# Substitutions in a minibinder against a Microbacterium protein

The target is the pyridoxamine 5'-phosphate oxidase N-terminal domain-containing protein from Microbacterium.

Target sequence: MTIDASDRAAVAHFVRVCGSGVVATVGRDGAPQVAHIALTATDEGVLVFDAASDSREARSIRERPHVAVAVTGADTSVQLEGRARITRDEERWRLGEACSERFPGSRALDAGFEIIAVDVHGVRIHDASEHPPRVIDAAWT

Starting binder: PPTPEEVVSRAFEAGDDPEEILAALRRALLTLIAEGEYSGAEADEAMELAAERLEEEYGFDVRESRR

Folding the sequences together gives this model.
């Protein structure tokens, strides 16, 4: 499928269909860290995933919130960059409902788990469904 | 609106094991928030109370994750 990188709803839909991706976080001394995680997105393009409160991901995000995310389908790879934040209160519960709808059996709202939102500022799409393949960039401001 | 303790007690009556109890609790809290009767903080309080009871009554550690 062809995705318009500037269309937040289209990118979010692709993320929701894929249901998982690789999240890169920044550790101590700037070291890169990755984890493959279940993730979804709001219609506005906010990425959403959960992590244990004492996980490496949660600890890294508290100190250094810059993240990158790669979501890959059959012919399309989407790379997103942004800032992660640990959600609280009504936002946590709203995003937790989105997680529960996408992932029945999710424990994201359980005690000891954080629900993490990513505010995306940039997207790169590698689209191999076309000939020749395309690479498209967009800034999300 | 029911108190966090009352909501937790009802969830323990509704479920037969920790996973069922937590599922019933999450559903009840989401409904209370949607109806405007609970804040996110009140829902979080209920989840913490449930976590304490699950550990005491079932030896269940809600923080334990398995990949």
């Amino acid at each position: 499928m062809t995705i318009d990188a500037s269309d937040r709803a289209a990118v979010a839909h692709f993320v929701r269909v894929c249901g998982s991706g690789v999240v890169a976080t920044v550790g101590r001394d700037g070291a890169p860290q990755v984890a493959h995680i279940a993730l979804t997105a709001t219609d506005e393009g906010v990425l959403v995933f959960d992590a244990a409160s004492d996980s490496r991901e949660a600890r890294s995000i508290r100190e250094r919130p810059h993240v990158a995310v790669a979501v890959t389908g059959a012919d399309t790879s989407v790379q997103l960059e942004g800032r992660a934040r640990i959600t609280r209160d009504e936002e946590r519960w709203r995003l937790g409902e989105a997680c529960s709808e996408r992932f029945p059996g999710s424990r994201a709202l359980d005690a000891g788990f954080e629900i993490i939102a990513v505010d995306v500022h940039g997207v790169r799409i590698h689209d191999a469904s076309e000939h020749p393949p395309r690479v498209i960039d967009a800034a999300w401001t | 609106p029911p108190t966090p303790e009352e909501v937790v007690s009802r969830a323990f009556e509704a479920g037969d094991d920790p996973e069922e109890i937590l599922a019933a609790l999450r559903r009840a809290l989401l409904t209370l928030i949607a109806e405007g009767e609970y804040s996110g903080a009140e829902a979080d309080e209920a989840m913490e109370l449930a976590a304490e009871r699950l550990e005491e009554e079932y030896g269940f550690d809600v923080r334990e994750s398995r990949r």

Nothing here has been measured: all structures and outcomes are computational predictions.

## Step 1: L30F

Variant L30F has a predicted affinity similar to that of the starting binder. In binder helix 2, L30 lies against target W93 and E97. Phenylalanine keeps those contacts and extends to target S100 and L109 without evident benefit, so the starting sequence remains the working design.

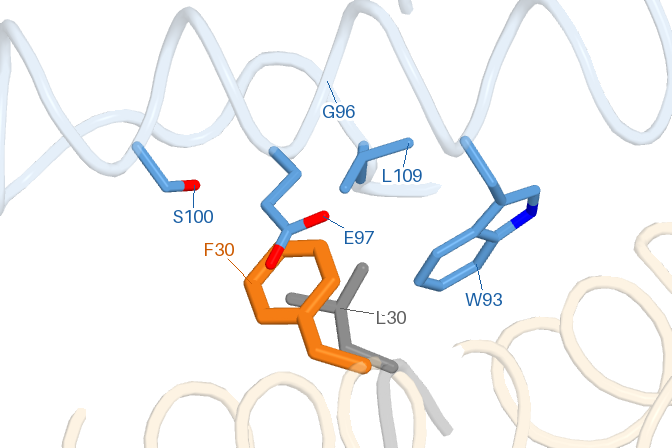
L30F, with the old side chain in gray, the new one in orange and target residues, including W93, E97, S100 and L109, in blue. In every panel, a dashed line is a polar contact in that particular model; a bond that most other predictions lack is treated as absent in the text.

## Step 2: D44W

If tested, D44W is expected to come out behind the working design. D44, in binder helix 3, forms a salt bridge with target R92 and a hydrogen bond to target W93. With tryptophan, the binder cannot be placed reliably. Those polar bonds probably outweigh any repulsion from nearby target D89, and D44 stays.

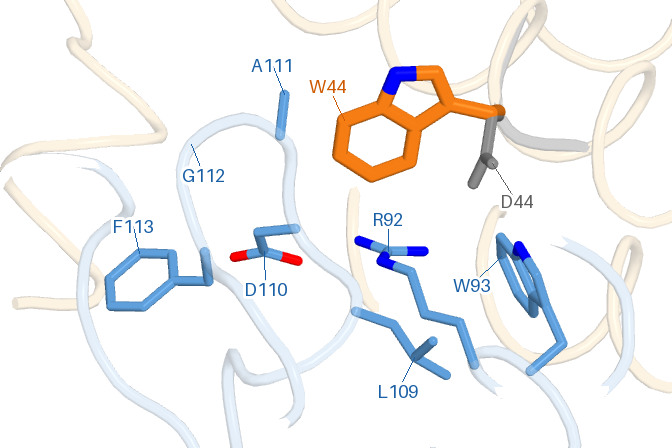
D44W laid onto the earlier design's pose, near target R92, W93 and D110.

## Step 3: S65L

After S65L, the predicted affinity is about the same. S65, in the binder's C-terminal tail, only grazes target F113, whereas leucine rests against target R107. The new contact seems to add little, and the substitution is dropped.

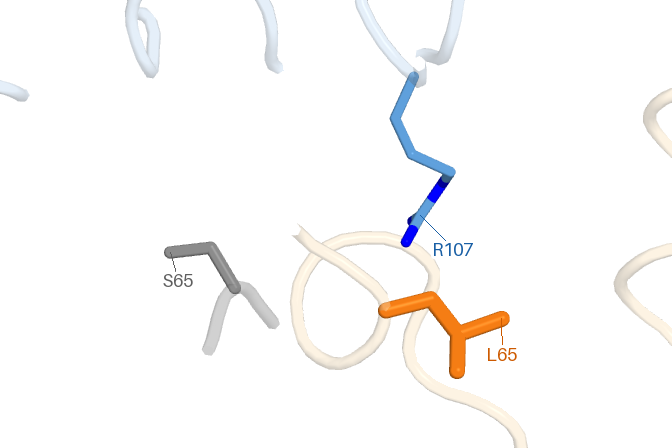
S65L beside target R107, with the old binder laid onto the new pose.

## Step 4: R63K and S65R

R63K and S65R together make a stronger predicted binder. In the tail, K63 contacts target G112 as arginine does, while R65 pairs with target D50 and leans on target F113. Binder V62 shifts from target A111 to D110. The new salt bridge may help, but neither substitution is tried alone. Both enter the working design.

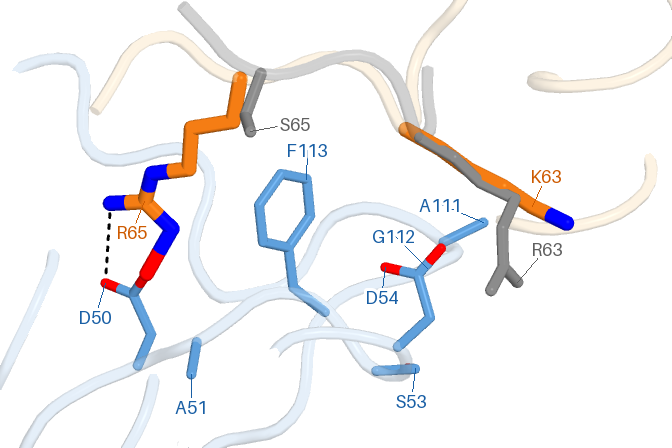
R63K and S65R among target D50, D54, A111, G112 and F113.

## Step 5: P4I

Variant P4I has a far higher predicted affinity than the working design and is kept. Neither proline nor isoleucine at this helix 1 position makes lasting contact with the target, and binder R65 loses its salt bridge to target D50. The contacts do not explain the gain.

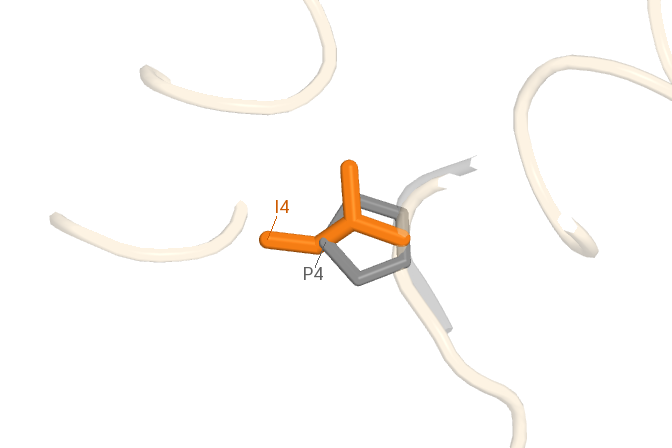
P4I, with no target residue near enough to be drawn.

## Step 6: A43L and K63E

A43L with K63E is predicted to fall far behind the working design. Beforehand, A43 in binder helix 3 sits against target W93, and K63 in the tail against target A111. Afterward, the binding mode is uncertain. Leucine may crowd the tryptophan, or glutamate may suit the acidic surroundings poorly. Both are discarded.

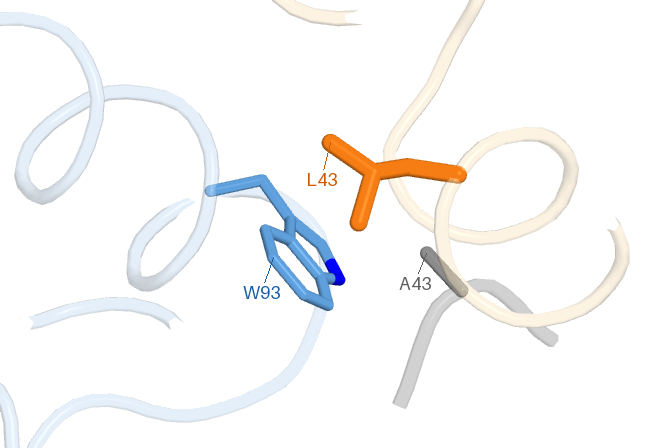
A43L next to target W93.

## Step 7: L22V and E48K

After L22V and E48K, the computed affinity is far lower. Binder L22 in helix 2 only brushes target D110, as binder E48 in helix 3 does target A111, yet the variant has no dependable placement. Such marginal contacts do not account for the loss, and neither substitution is kept.

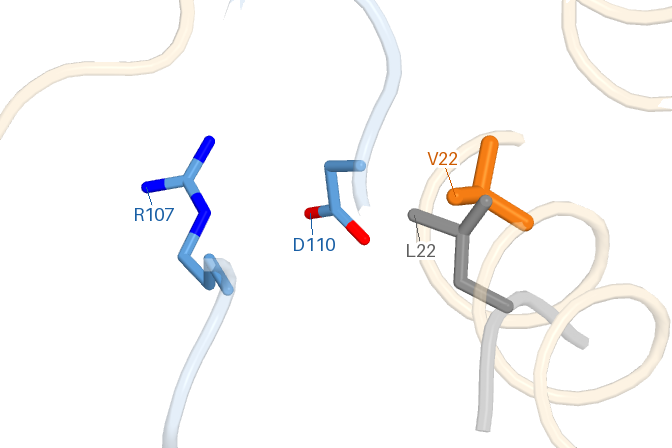
L22V near target R107 and D110.

## Step 8: I33L

I33L leaves a much weaker predicted binder. At this helix 2 position, both isomers contact target W93, and the variant adds a contact between binder R66 and target F113. No lost contact explains the result, though isoleucine's branching may fit the ring better. I33 stays.

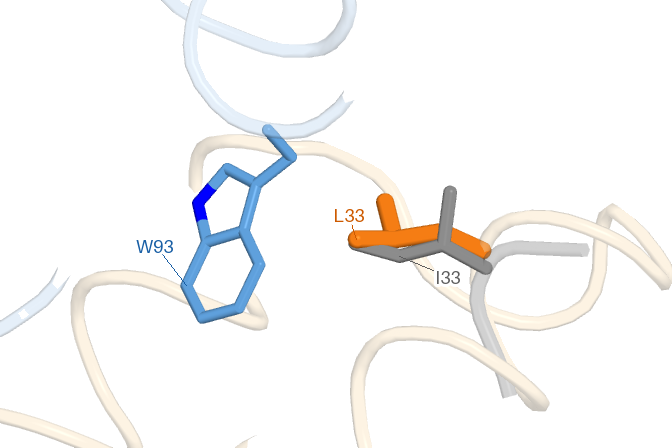
I33L beside target W93.

## Step 9: G40P

Variant G40P has a far higher modelled affinity and becomes the working design. In binder helix 3, glycine's backbone hydrogen bond to target E90 gives way to a proline ring resting on target D89 and E90. Binder R66 also gains a backbone hydrogen bond to target R107. Proline plausibly adds contact surface while stiffening the start of the helix.

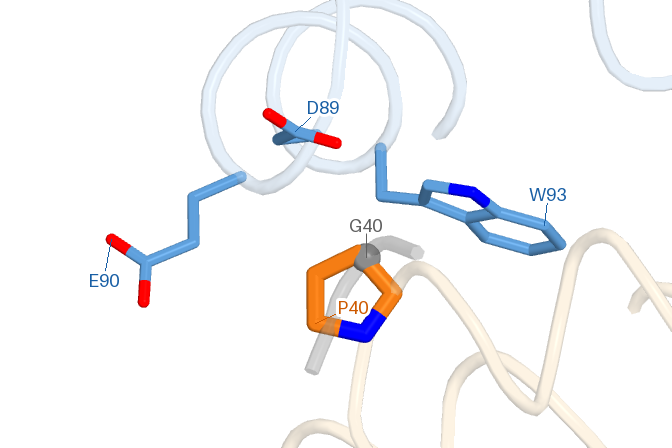
G40P with target D89, E90 and W93.

## Step 10: P40V

In a test, P40V is expected to trail the working design by a wide margin. Valine still touches target D89 and E90 and adds W93. The binder's tail rearranges, regaining the salt bridge from R65 to target D50, while binder R26 loses contact with target L109. Since both glycine and valine fare much worse, proline's rigidity probably matters more than contact alone. P40 stays.

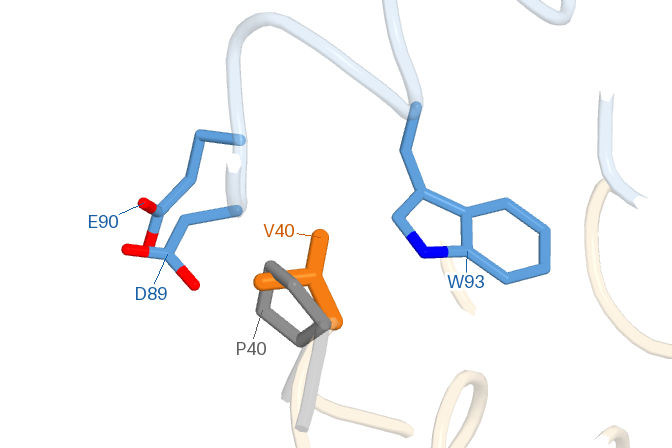
P40V with target D89, E90 and W93.

## Step 11: E48D and V62M

After E48D and V62M, the predicted affinity is essentially unchanged. Binder position 48 remains at the fringe of target A111. In the tail, V62's contact with target D110 is replaced by a backbone hydrogen bond from M62 to target R107. That arginine also engages binder F60 and E64 instead of R66, and binder K63 pairs with target D54. The exchanges appear to cancel, and neither substitution is adopted.

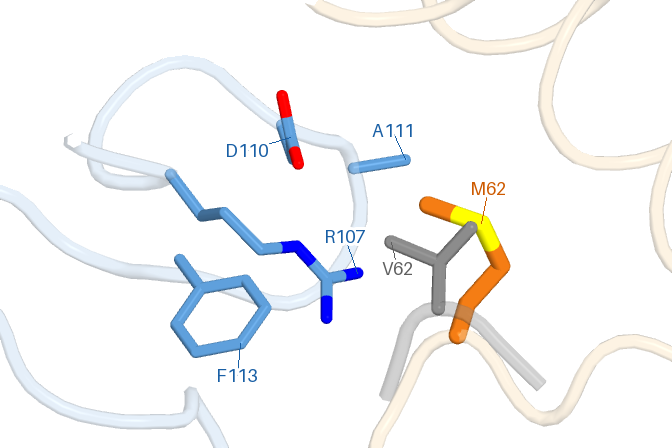
V62M, from the paired substitution, with target R107, D110, A111 and F113.

## Step 12: V62M

V62M alone gives an about equally good predicted binder. The same tail contacts change as in step 11, so methionine is enough to cause the rearrangement, and E48D seems to matter little. The working design keeps V62.

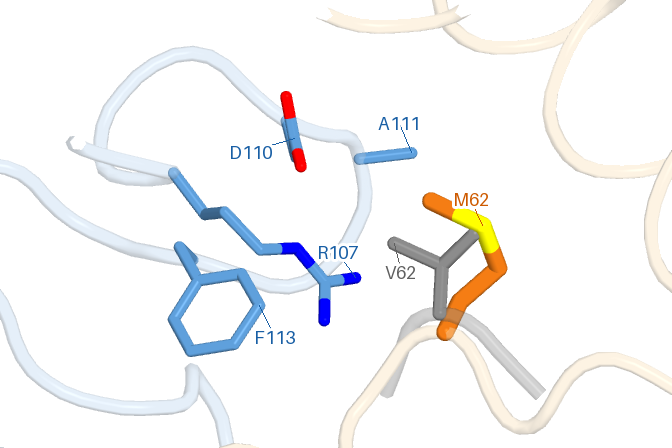
V62M with target R107, D110, A111 and F113.

## Step 13: L30V

Variant L30V has a lower predicted affinity than the working design. Binder L30 by now reaches target L109 as well as W93 and E97. Valine falls short of L109, and binder R66 loses its bond to target R107. Given the neutral result with phenylalanine, the position seems to need at least leucine's reach, with no reward for more. L30 stays.

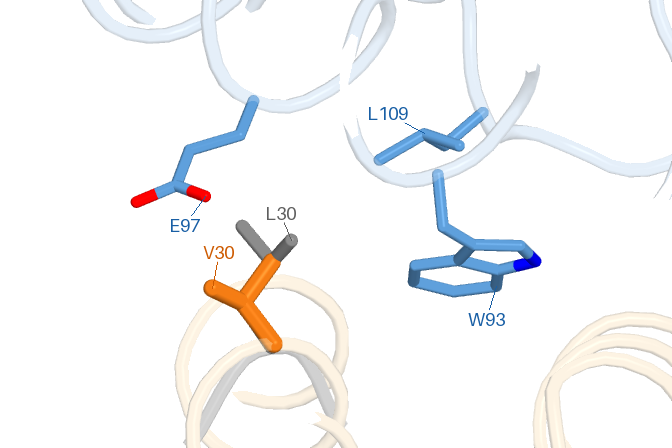
L30V with target W93, E97 and L109.

## Step 14: L30F and D44P

L30F with D44P is expected to finish far behind the working design, and no bound arrangement is predicted with confidence. Proline cannot reproduce binder D44's bonds to target R92 and W93, and it may distort helix 3. That makes it the likelier cause, although L30F is tried alone only on an earlier background. Neither is kept.

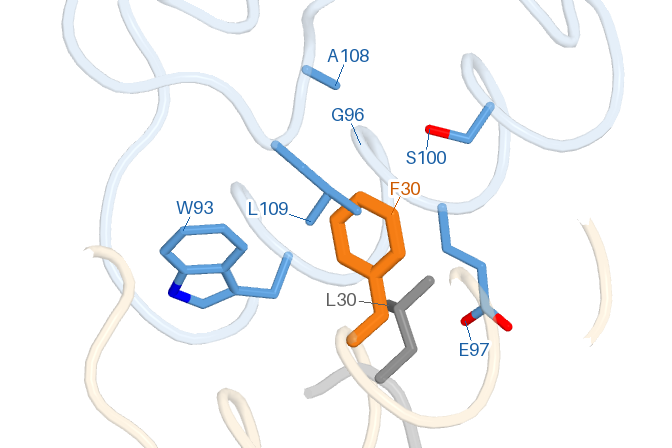
L30F with target W93, E97, S100, A108 and L109.

## Step 15: R26N

After R26N, the modelled affinity is far lower. R26, in binder helix 2, forms a salt bridge with target D110, hydrogen-bonds to the backbone of target S106 and lies along target L109. Asparagine retains only the L109 contact, suggesting that length and charge matter here. A new bond from binder R65 to the backbone of target G105 does not compensate, and R26 stays.

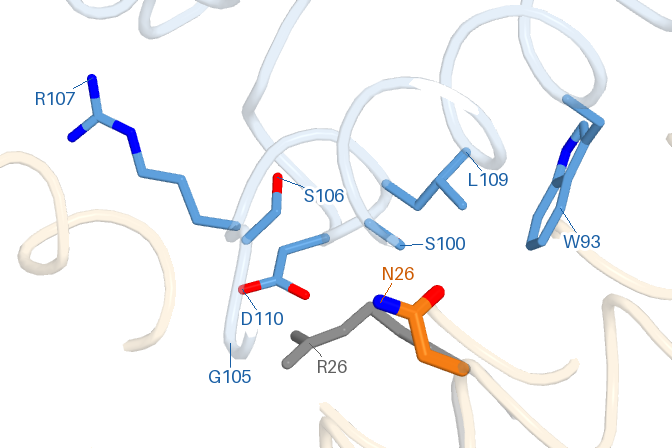
R26N among target G105, S106, L109 and D110.

## Step 16: L22K

L22K leaves a weaker predicted binder and is dropped. Where leucine hardly reaches target D110, lysine lies against it and forms a salt bridge. However, binder M47 loses its contact with D110, and binder R66 its bond to target R107. The added charge pair may cost more in surrounding packing than it returns.

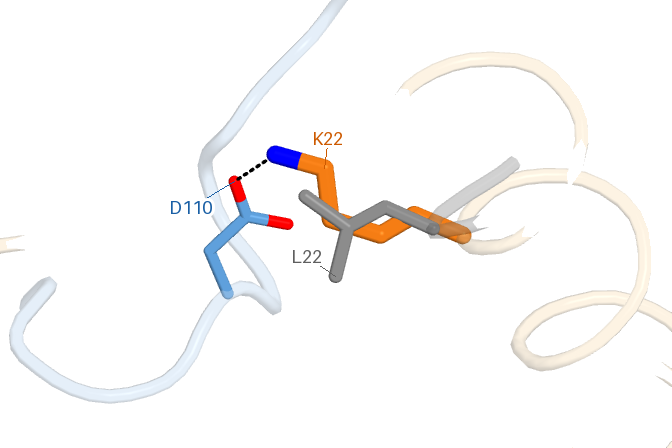
L22K beside target D110.

## Step 17: L30R and V62R

The variant with L30R and V62R has a lower predicted affinity than the working design. Binder R30 keeps target W93 and E97 but trades L109 for a hydrogen bond to target S100. Binder R62 rearranges the tail much as the neutral V62M does, which points toward position 30 without isolating it. Both are discarded.

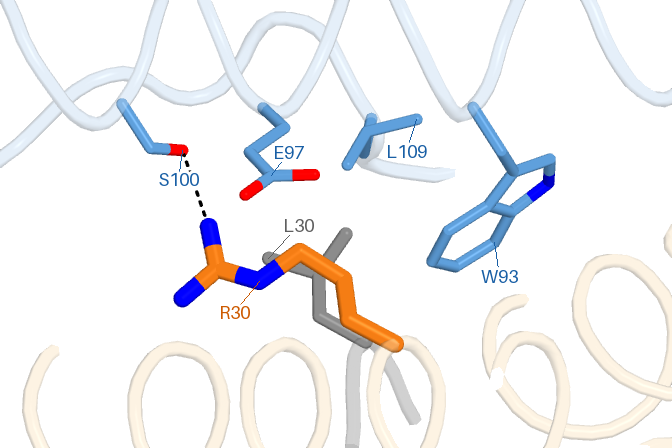
L30R with target W93, E97, S100 and L109.

## The final design: P4I, G40P, R63K and S65R

The best design is the one reached at step 9. It is predicted to bind far better than the start, and its interface is modelled with confidence.

Final binder: PPTIEEVVSRAFEAGDDPEEILAALRRALLTLIAEGEYSPAEADEAMELAAERLEEEYGFDVKERRR

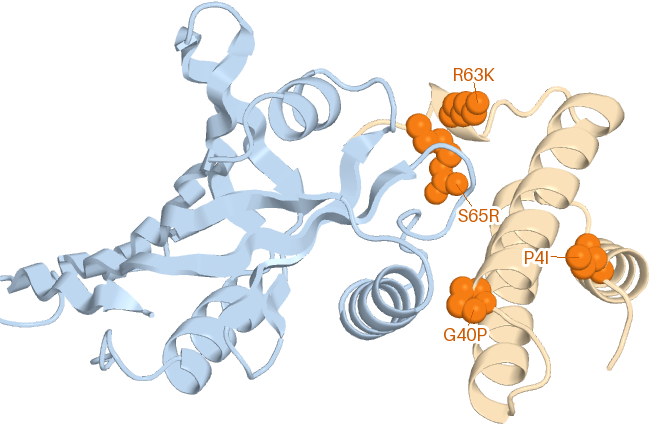
The final complex, with the target in pale blue, the binder in pale orange and the side chains that differ from the start as orange spheres.

## What this target wants from a binder

The predictions favor a close-fitting nonpolar surface around target W93, built from binder L29, L30, I33, A43 and M47. Shape appears to count: position 33 prefers isoleucine to leucine, and position 30 accepts leucine or phenylalanine but does worse with valine.

Beside this patch, they favor a long positive side chain at binder position 26, reaching target S106 and D110, and aspartate at binder position 44, bonding to target R92 and W93. Proline is preferred at binder position 40, against target D89 and E90. Isoleucine is preferred at binder position 4, for reasons the interface does not reveal.

The binder's basic tail meets an acidic surface, with R65, R66 and R67 pairing with target D110, D54 and E57 respectively. Its contacts shift between variants, so no single pairing deserves much trust.

The predictions argue against shortening binder R26, putting tryptophan or proline at position 44, or replacing L22 with lysine to gain a salt bridge. They also disfavor A43L with K63E, L22V with E48K, and L30R with V62R, although these are judged only as pairs.